The target was a CopG family ribbon-helix-helix protein from Halorientalis brevis, possibly a single domain of it. Its site combined a helical surface, a neighboring strand and adjoining loops.

Target sequence: MESPDRTQRVTVRVPENLLDEYDDVCDDRGVSRSEAIRNHMQQTIEDCEMTTRQMPADDDLSTAYRALLRITKGGGWVQRDRACGYLAQQLPDIDKSNAYGLLIKPLRQMGYLRQQVSDDGRHISLKVRA

Starting design, a 94-residue minibinder: GPSEREREMAAIVRLLKSILDDGDFADFLFDFSKETGTSIKELLKFLPKKEAKKMKVVVLANAKADAAAAGIPPADFNPADYNALFDADDFADD

Predicted structure:
Amino acid sequence: MESPDRTQRVTVRVPENLLDEYDDVCDDRGVSRSEAIRNHMQQTIEDCEMTTRQMPADDDLSTAYRALLRITKGGGWVQRDRACGYLAQQLPDIDKSNAYGLLIKPLRQMGYLRQQVSDDGRHISLKVRA
Amino acid sequence: GPSEREREMAAIVRLLKSILDDGDFADFLFDFSKETGTSIKELLKFLPKKEAKKMKVVVLANAKADAAAAGIPPADFNPADYNALFDADDFADD
């Protein structure tokens, strides 16, 4: 029934000032309003489907774990360096150099992540557990 | 042959390497080295050379992360501050 060419039109009422501010943000990011909304819908679906595991109680750790679930598409392997860079983009006061100690290490110790060096010894990977 | 203490340390290191992920094992190496006064370099000699080389990568990366958490900028990280953990040739590969 579904194909890549099939679309539906959805109409919603929004306050004018909210829409104007949203359009400014979309322009700053170089995306259309429609593209931004589709991306948000996709992200919401993925967040709801990624895990039934209880979130960490700490807000920053919960945000970090959700971000790691997103970049691993609901769990899986990601290079530690890439994970650190992504977390630095997602959380204030986090840069690539401190993301491991502040976010990844606690999450690993709590059992949300496993860490493994590659067989060739060239990089460190994280398994994000869903 | 090796002392009883050395044999006991080797058994502990090998057992924990077999059951811990690489992050937990690196944490163990730091704690065990501090507790026993045995350098991480010496502890890693209880493992096959290939496994020891791989663990040096994780230990160094975690040392960098610990320095960053203590407020040391990455550009200021000095591996010599951790020299008791490794010999000088472990840093020459960078």
């Amino acid at each position: 029934m579904e194909s890549p060419d099939r679309t539906q039109r959805v109409t919603v009422r929004v306050p004018e000032n909210l829409l104007d501010e949203y359009d400014d943000v979309c322009d700053d990011r170089g995306v259309s309003r429609s593209e931004a909304i589709r991306n948000h819908m996709q992200q919401t679906i993925e967040d709801c489907e990624m895990t039934t595991r209880q979130m960490p109680a700490d807000d920053d750790l919960s945000t970090a774990y959700r971000a790691l679930l997103r970049i691993t598409k609901g769990g899986g392997w990601v290079q530690r360096d890439r994970a650190c860079g992504y977390l630095a983009q997602q959380l204030p006061d986090i840069d690539k150099s401190n993301a491991y100690g502040l976010l990844i290490k606690p999450l690993r110790q709590m059992g949300y992540l496993r860490q493994q060096v590659s067989d060739d010894g060239r990089h460190i990977s994280l398994k994000v557990r869903a | 042959g090796p002392s009883e203490r050395e044999r006991e340390m080797a058994a502990i290191v090998r057992l924990l390497k077999s059951i811990l992920d690489d992050g937990d094992f690196a944490d163990f190496l730091f704690d065990f080295s501090k507790e026993t006064g045995t350098s991480i370099k010496e502890l890693l000699k209880f493992l096959p050379k290939k496994e020891a080389k791989k663990m040096k990568v994780v230990v160094l990366a975690n040392a960098k992360a610990d320095a960053a958490a203590a407020g040391i900028p990455p550009a200021d990280f000095n591996p010599a501050d951790y020299n008791a953990l490794f010999d000088a040739d472990d840093f020459a590969d960078d």

Initially, binder D21 and D22 lay along target R114 to V117, while binder D24 and D27 paired with target R108. Binder helix 4 ran from target D119, V117 and I124 across to R80, Y100 and S97. All structures and binding outcomes here were computed, and none was tested experimentally.

## Variant 1: A65L

Benchmarked against the starting design, A65L ranked far lower for predicted binding. Binder A65, in helix 4, had rested against target Y100, and with leucine there the complex could not be modeled reliably. The branched side chain probably needed more room than the tyrosine ring allowed.

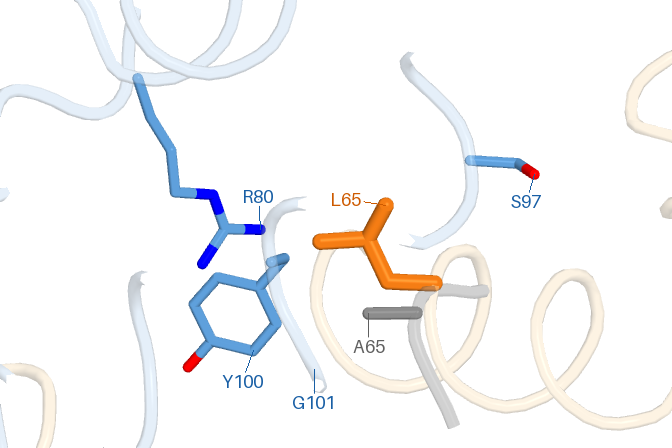
Binder A65L with target R80, S97, Y100 and G101, showing the old side chain in gray, the new in orange and the target residues in blue. In every panel, a dashed line is a polar contact in that particular model; the text counts only contacts that most of the models share.

## Variant 2: D27Y

D27Y was predicted to lose much of the affinity for the target. Binder D27, in helix 2, had formed a salt bridge with target R108. Tyrosine removed the charge and added bulk, either of which could explain why no dependable binding mode emerged.

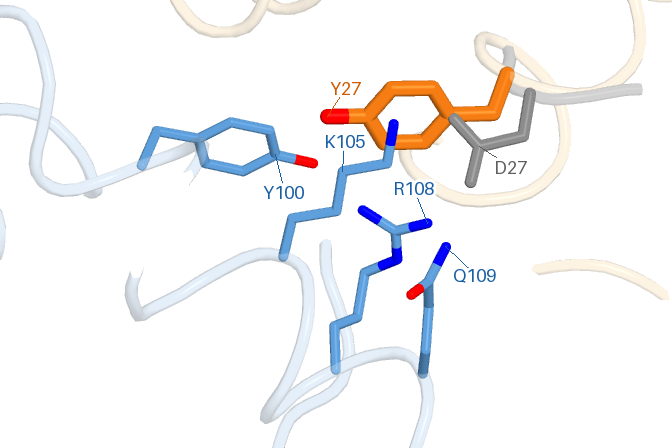
Binder D27Y laid onto the earlier design's pose, with target Y100, K105, R108 and Q109.

## Variant 3: I19V and D21P

I19V with D21P gave essentially no change in predicted binding. Binder position 19, in helix 1, made no lasting target contact. In the following loop, D21 had leaned on target R114 and hydrogen-bonded to the Q115 backbone, whereas proline only grazed that strand. A new backbone hydrogen bond from binder G23 to target Q115 may have compensated. Neither mutation was kept.

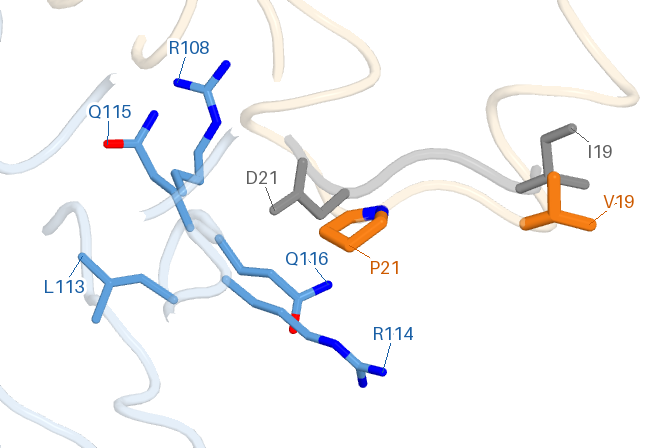
Binder D21P and I19V with target R108, L113, R114, Q115 and Q116.

## Variant 4: V58L and A88D

For V58L with A88D, the computed binding call improved, and the pair became the running best. Binder L58, in helix 4, sat against target V117 and I124 as valine had, perhaps filling this hydrophobic patch better. Binder D22 gained packing with target V117 and binder K54 with target D119, while binder V57 lost it with target I124. Binder loop position 88 stayed off the interface, but the two mutations' contributions were not separated.

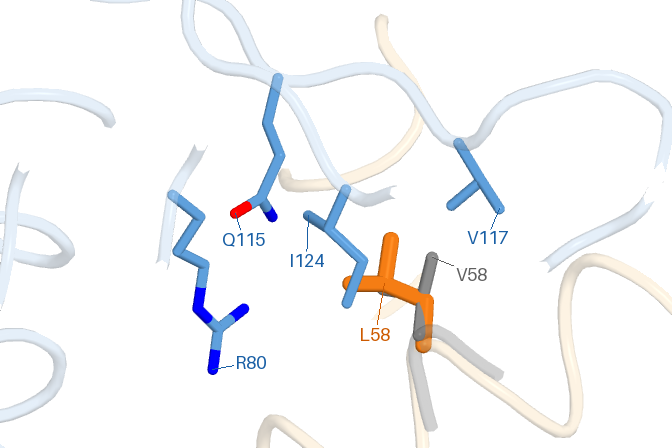
Binder V58L with target R80, Q115, V117 and I124.

## Variant 5: D21V and D24S

D21V with D24S was predicted to be strongly affinity-reducing, and no credible complex resulted. Binder D21 had contacted target R114 and Q115, and binder D24 had formed a salt bridge with target R108. Since position 21 had tolerated proline, losing the charge at 24 was the likelier cause, though it was not tested alone.

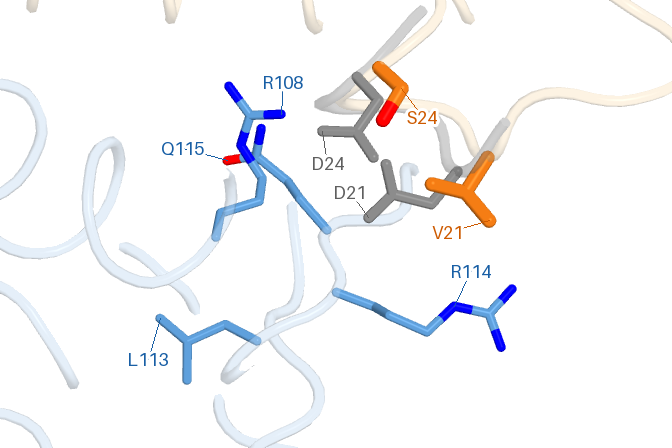
Binder D21V and D24S with target R108, L113, R114 and Q115.

## Variant 6: A65M and D66W

Modeled together, A65M and D66W appeared to impair binding severely, leaving the binder's placement uncertain. Methionine put a long side chain where binder A65 had met target Y100, and tryptophan replaced the acid that had paired with target K105. Crowding would fit the A65L result, but the lost charge may also have mattered.

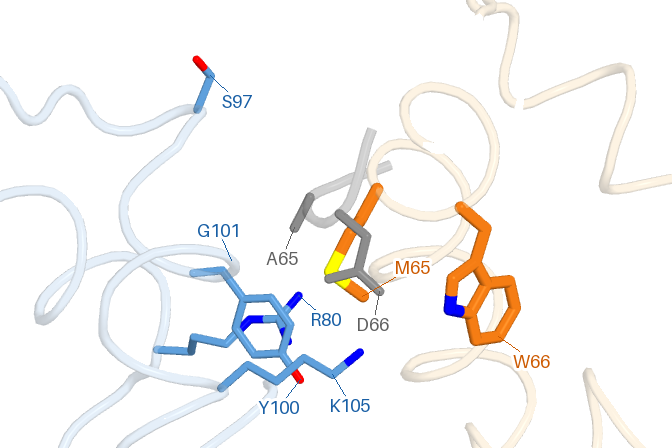
Binder A65M and D66W with target R80, S97, Y100, G101 and K105.

## Variant 7: G23D

Against the running best, G23D ranked far lower for predicted binding. Binder G23, in helix 2, had hydrogen-bonded through its backbone to target R108, and the aspartate variant found no convincing pose. An acid near arginine might look attractive, but this close backbone approach probably left no space for a side chain.

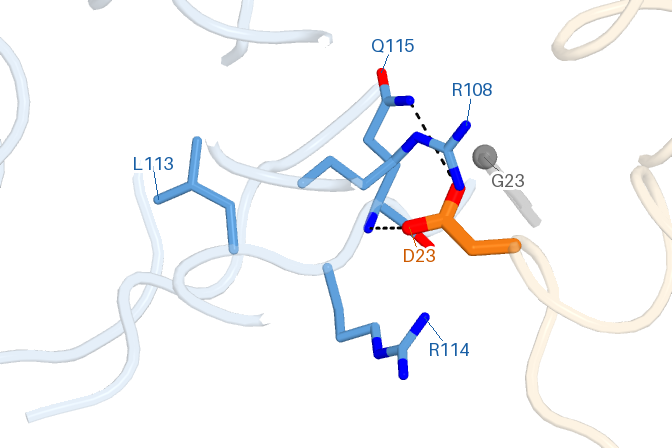
Binder G23D with target R108, L113, R114 and Q115.

## Variant 8: N62D and A84F

The N62D and A84F variant was expected to keep about the affinity of the running best. At binder position 62, in helix 4, a hydrogen bond to target R80 became a salt bridge, and packing against target Y100 persisted. Binder loop position 84 made no stable contact. The cost of desolvating the new charge may have offset its attraction, and the pair was not adopted.

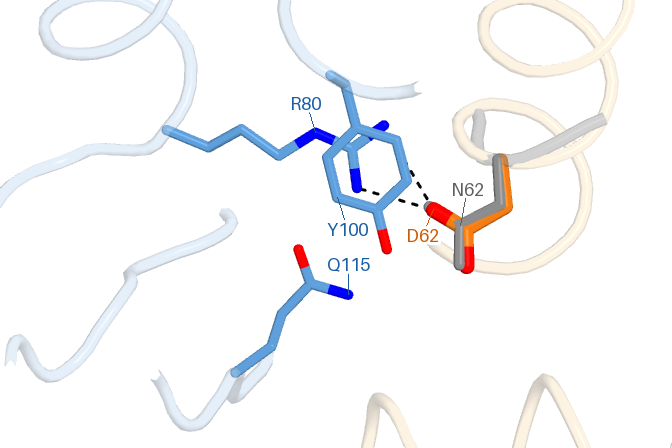
Binder N62D with target R80, Y100 and Q115.

## Variant 9: A65G

A65G gave a better predicted binder and became the running best. Where alanine had pressed on target Y100, glycine only brushed S97, Y100 and G101. Binder N62 gained a hydrogen bond to target Y100, and binder L58 and D66 gained packing with target Q115 and K105, respectively, although binder D22 lost packing with target V117. Glycine usually destabilizes helices, but removing the methyl group seemed to let helix 4 seat more closely.

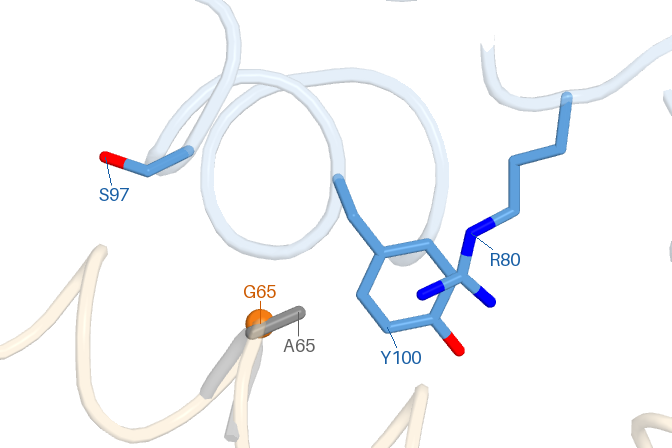
Binder A65G with target R80, S97 and Y100.

## Variant 10: G65A and D88A

For G65A with D88A, the computed call weakened relative to the running best. Binder A65 again met target Y100, and binder D22 regained target V117. However, the hydrogen bond from binder N62 to target Y100 disappeared, as did the contacts of binder G23 and L58 with target Q115. This largely reversed the changes seen with A65G, although an effect from the non-contacting position 88 could not be excluded.

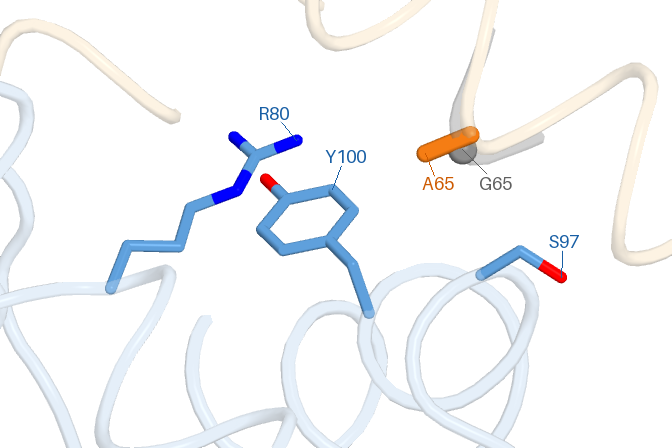
Binder G65A with target R80, S97 and Y100.

## Variant 11: E6R

E6R was affinity-neutral in the prediction and was not retained. Binder position 6, in helix 1, had no lasting target contact with either residue, which probably explained why reversing its charge mattered so little.

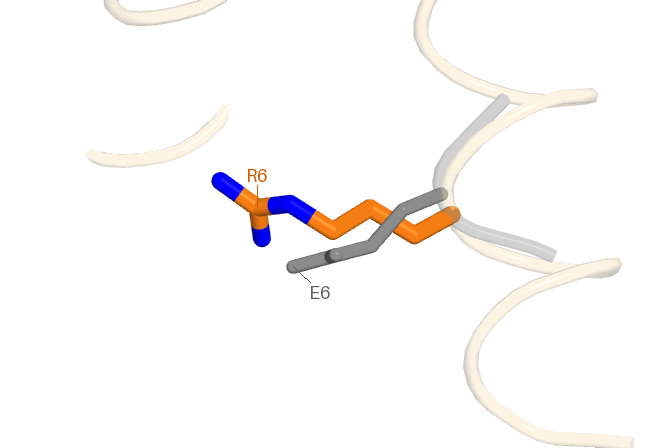
Binder E6R, with no target residue close enough to draw.

## Variant 12: A61S and D94S

In the model, A61S with D94S appeared to impair binding. Binder A61, in helix 4, had hydrogen-bonded to target R80 through its backbone. Serine also bonded to R80, but binder D66 lost its packing against target K105. The hydroxyl may have shifted the helix, though the C-terminal D94S, which made no steady contact, was not tested separately.

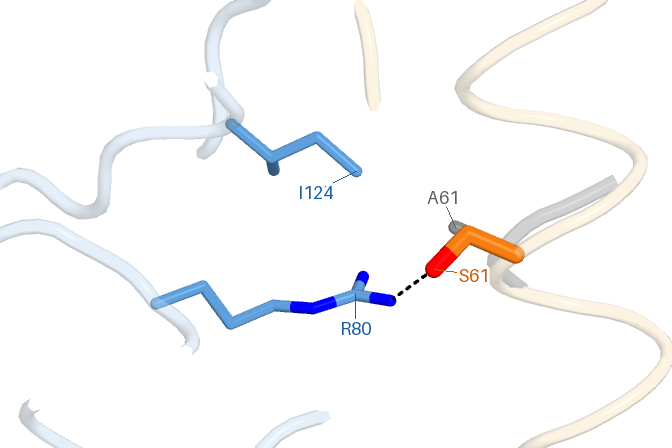
Binder A61S with target R80 and I124.

## Variant 13: V57L and A69R

Compared with the running best, V57L with A69R ranked lower for predicted binding. Binder V57 had only skimmed target G121, while leucine reached target I124. Binder R69 lay against target G101 and L102, as alanine had. Meanwhile, binder K54 lost both its packing and its salt bridge with target D119, suggesting that one or both larger side chains had displaced helix 4.

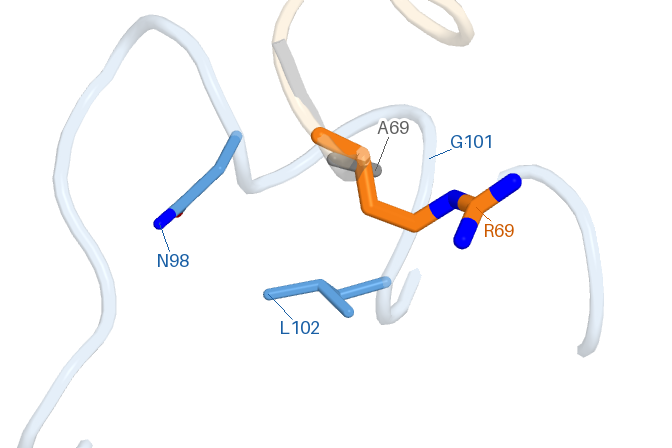
Binder A69R with target N98, G101 and L102.

## Variant 14: G23Q and D27E

The G23Q and D27E variant was predicted to lose a great deal of affinity. Binder Q23 packed against target R108 and Q115 and hydrogen-bonded to Q115, replacing glycine's backbone bonds to both. Binder E27 kept the salt bridge to target R108 but lost the hydrogen bond to Q109. Binder D21 and D22 also lost their bonds to the target Q115 backbone, and new salt bridges from binder D21 and D24 to target R114 did not compensate. As with G23D, a side chain at 23 plausibly pushed the backbones apart, though D27E may have contributed.

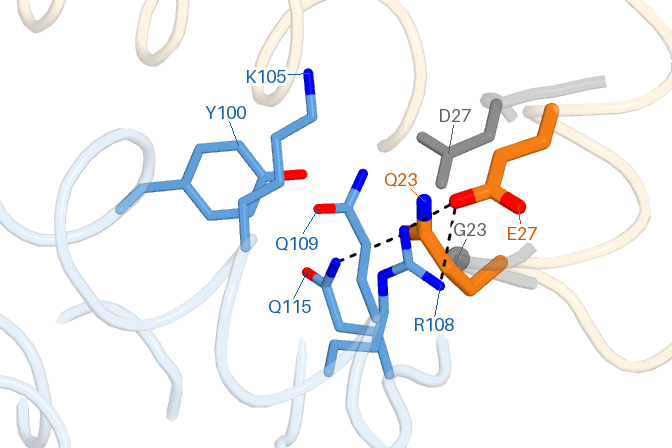
Binder G23Q and D27E with target Y100, K105, R108, Q109 and Q115.

## Variant 15: P2E

P2E made no appreciable change to predicted binding and was left out. Neither proline nor glutamate engaged the target from the binder's N-terminal loop, so the added charge apparently had no partner.

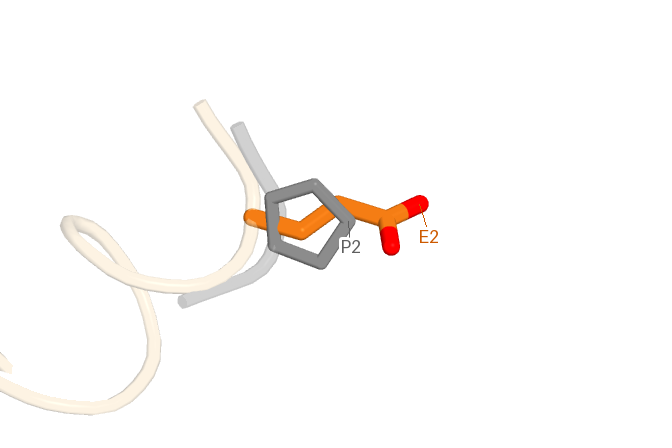
Binder P2E, with no target residue near enough to show.

## Variant 16: A69E

For A69E, the computed binding call was greatly weakened. Binder E69 contacted target G101 and L102, as alanine had, but binder D66 lost packing with target K105. Glutamate probably brought too much bulk and an unpaired charge to this nonpolar surface, consistent with the decline in the variant containing A69R.

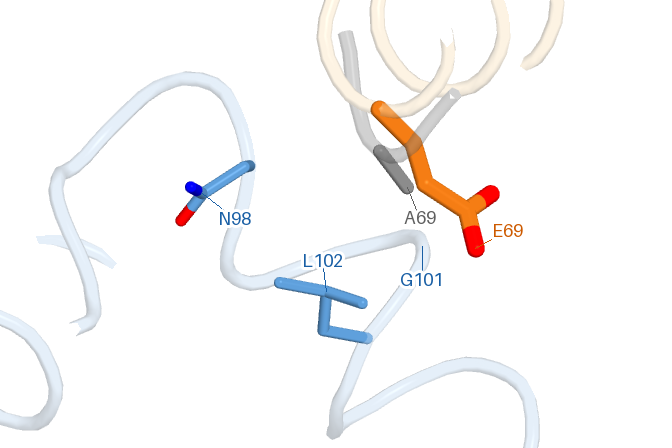
Binder A69E with target N98, G101 and L102.

## Variant 17: D21Y

D21Y was predicted to be affinity-neutral and was not carried forward. Binder Y21 still packed against target R114 and hydrogen-bonded to it, in place of aspartate's bond to the Q115 backbone. Together with the proline variant, this suggested that the loop position did not require an acid.

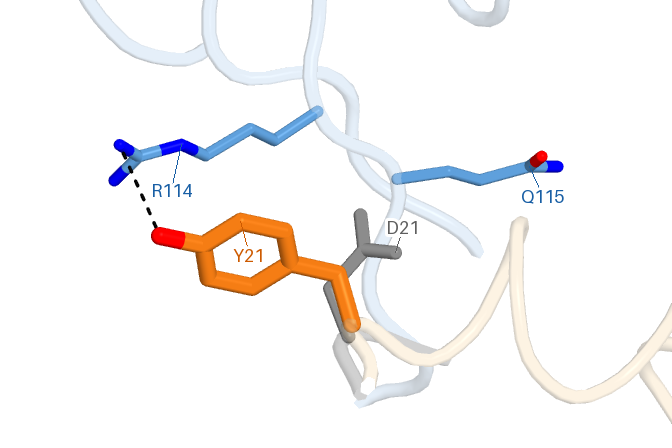
Binder D21Y with target R114 and Q115.

## Variant 18: D66E and L85D

When modeled, D66E with L85D appeared to enhance binding, and the pair was kept. Binder E66 retained aspartate's packing and salt bridge with target K105, while binder loop position 85 stayed clear of the target. Glutamate's longer reach and greater helix propensity may have helped, as might the extra negative charge at 85 near a basic site. The contacts did not explain the gain.

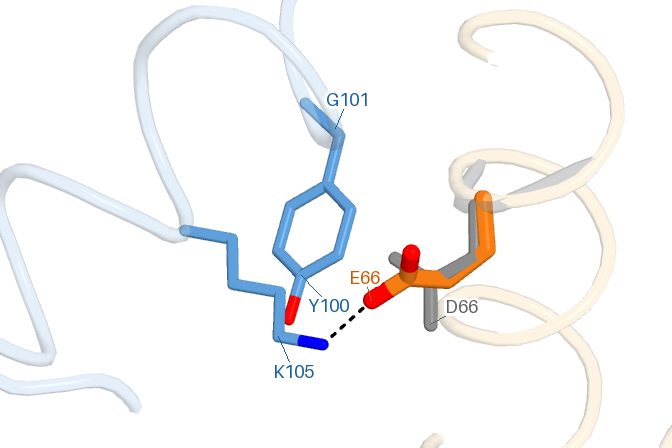
Binder D66E with target Y100, G101 and K105.

## The final design

The best design overall carried V58L, A65G, D66E, L85D and A88D. It ranked far above the start for predicted binding, with a confidently modeled interface.

Final sequence: GPSEREREMAAIVRLLKSILDDGDFADFLFDFSKETGTSIKELLKFLPKKEAKKMKVLVLANAKGEAAAAGIPPADFNPADYNADFDDDDFADD

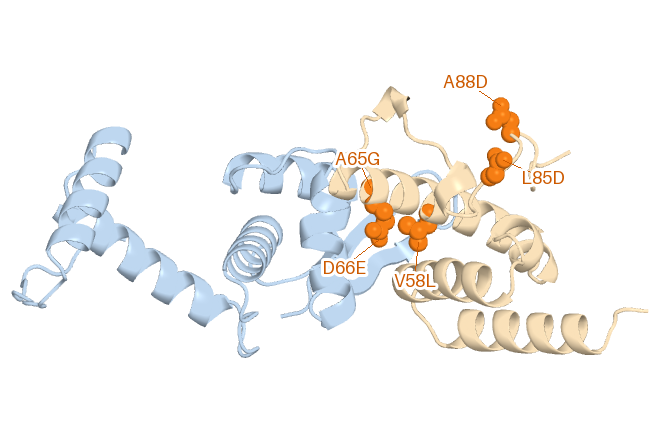
The final complex, with the target in pale blue, the binder in pale orange and the side chains that differ from the start as orange spheres.

## What the target wanted from a binder

The predictions favored close backbone approach and acidic partners for the target's basic residues. In binder helix 2, that meant the backbones of D22 and G23 bonded to target Q115, glycine at 23, and aspartates at 24 and 27 facing target R108.

Along binder helix 4, they favored glycine at 65 over target Y100 and alanine at 69 against target G101 and L102. The best design also had leucine at 58 on target V117 and I124, glutamate at 66 for target K105, and lysine at 54 for target D119. Target R80 was met by the backbone of binder A61 and by asparagine at 62, where aspartate also appeared acceptable. Binder positions 2, 6 and 21 tolerated the substitutions tried, and the acids at 85 and 88 were never assessed alone.

The changes to avoid, by these predictions, were side chains at binder 23, bulk at 65, long charged residues at 69, and loss of the acids facing target R108 and K105, though some of this evidence came from paired mutations.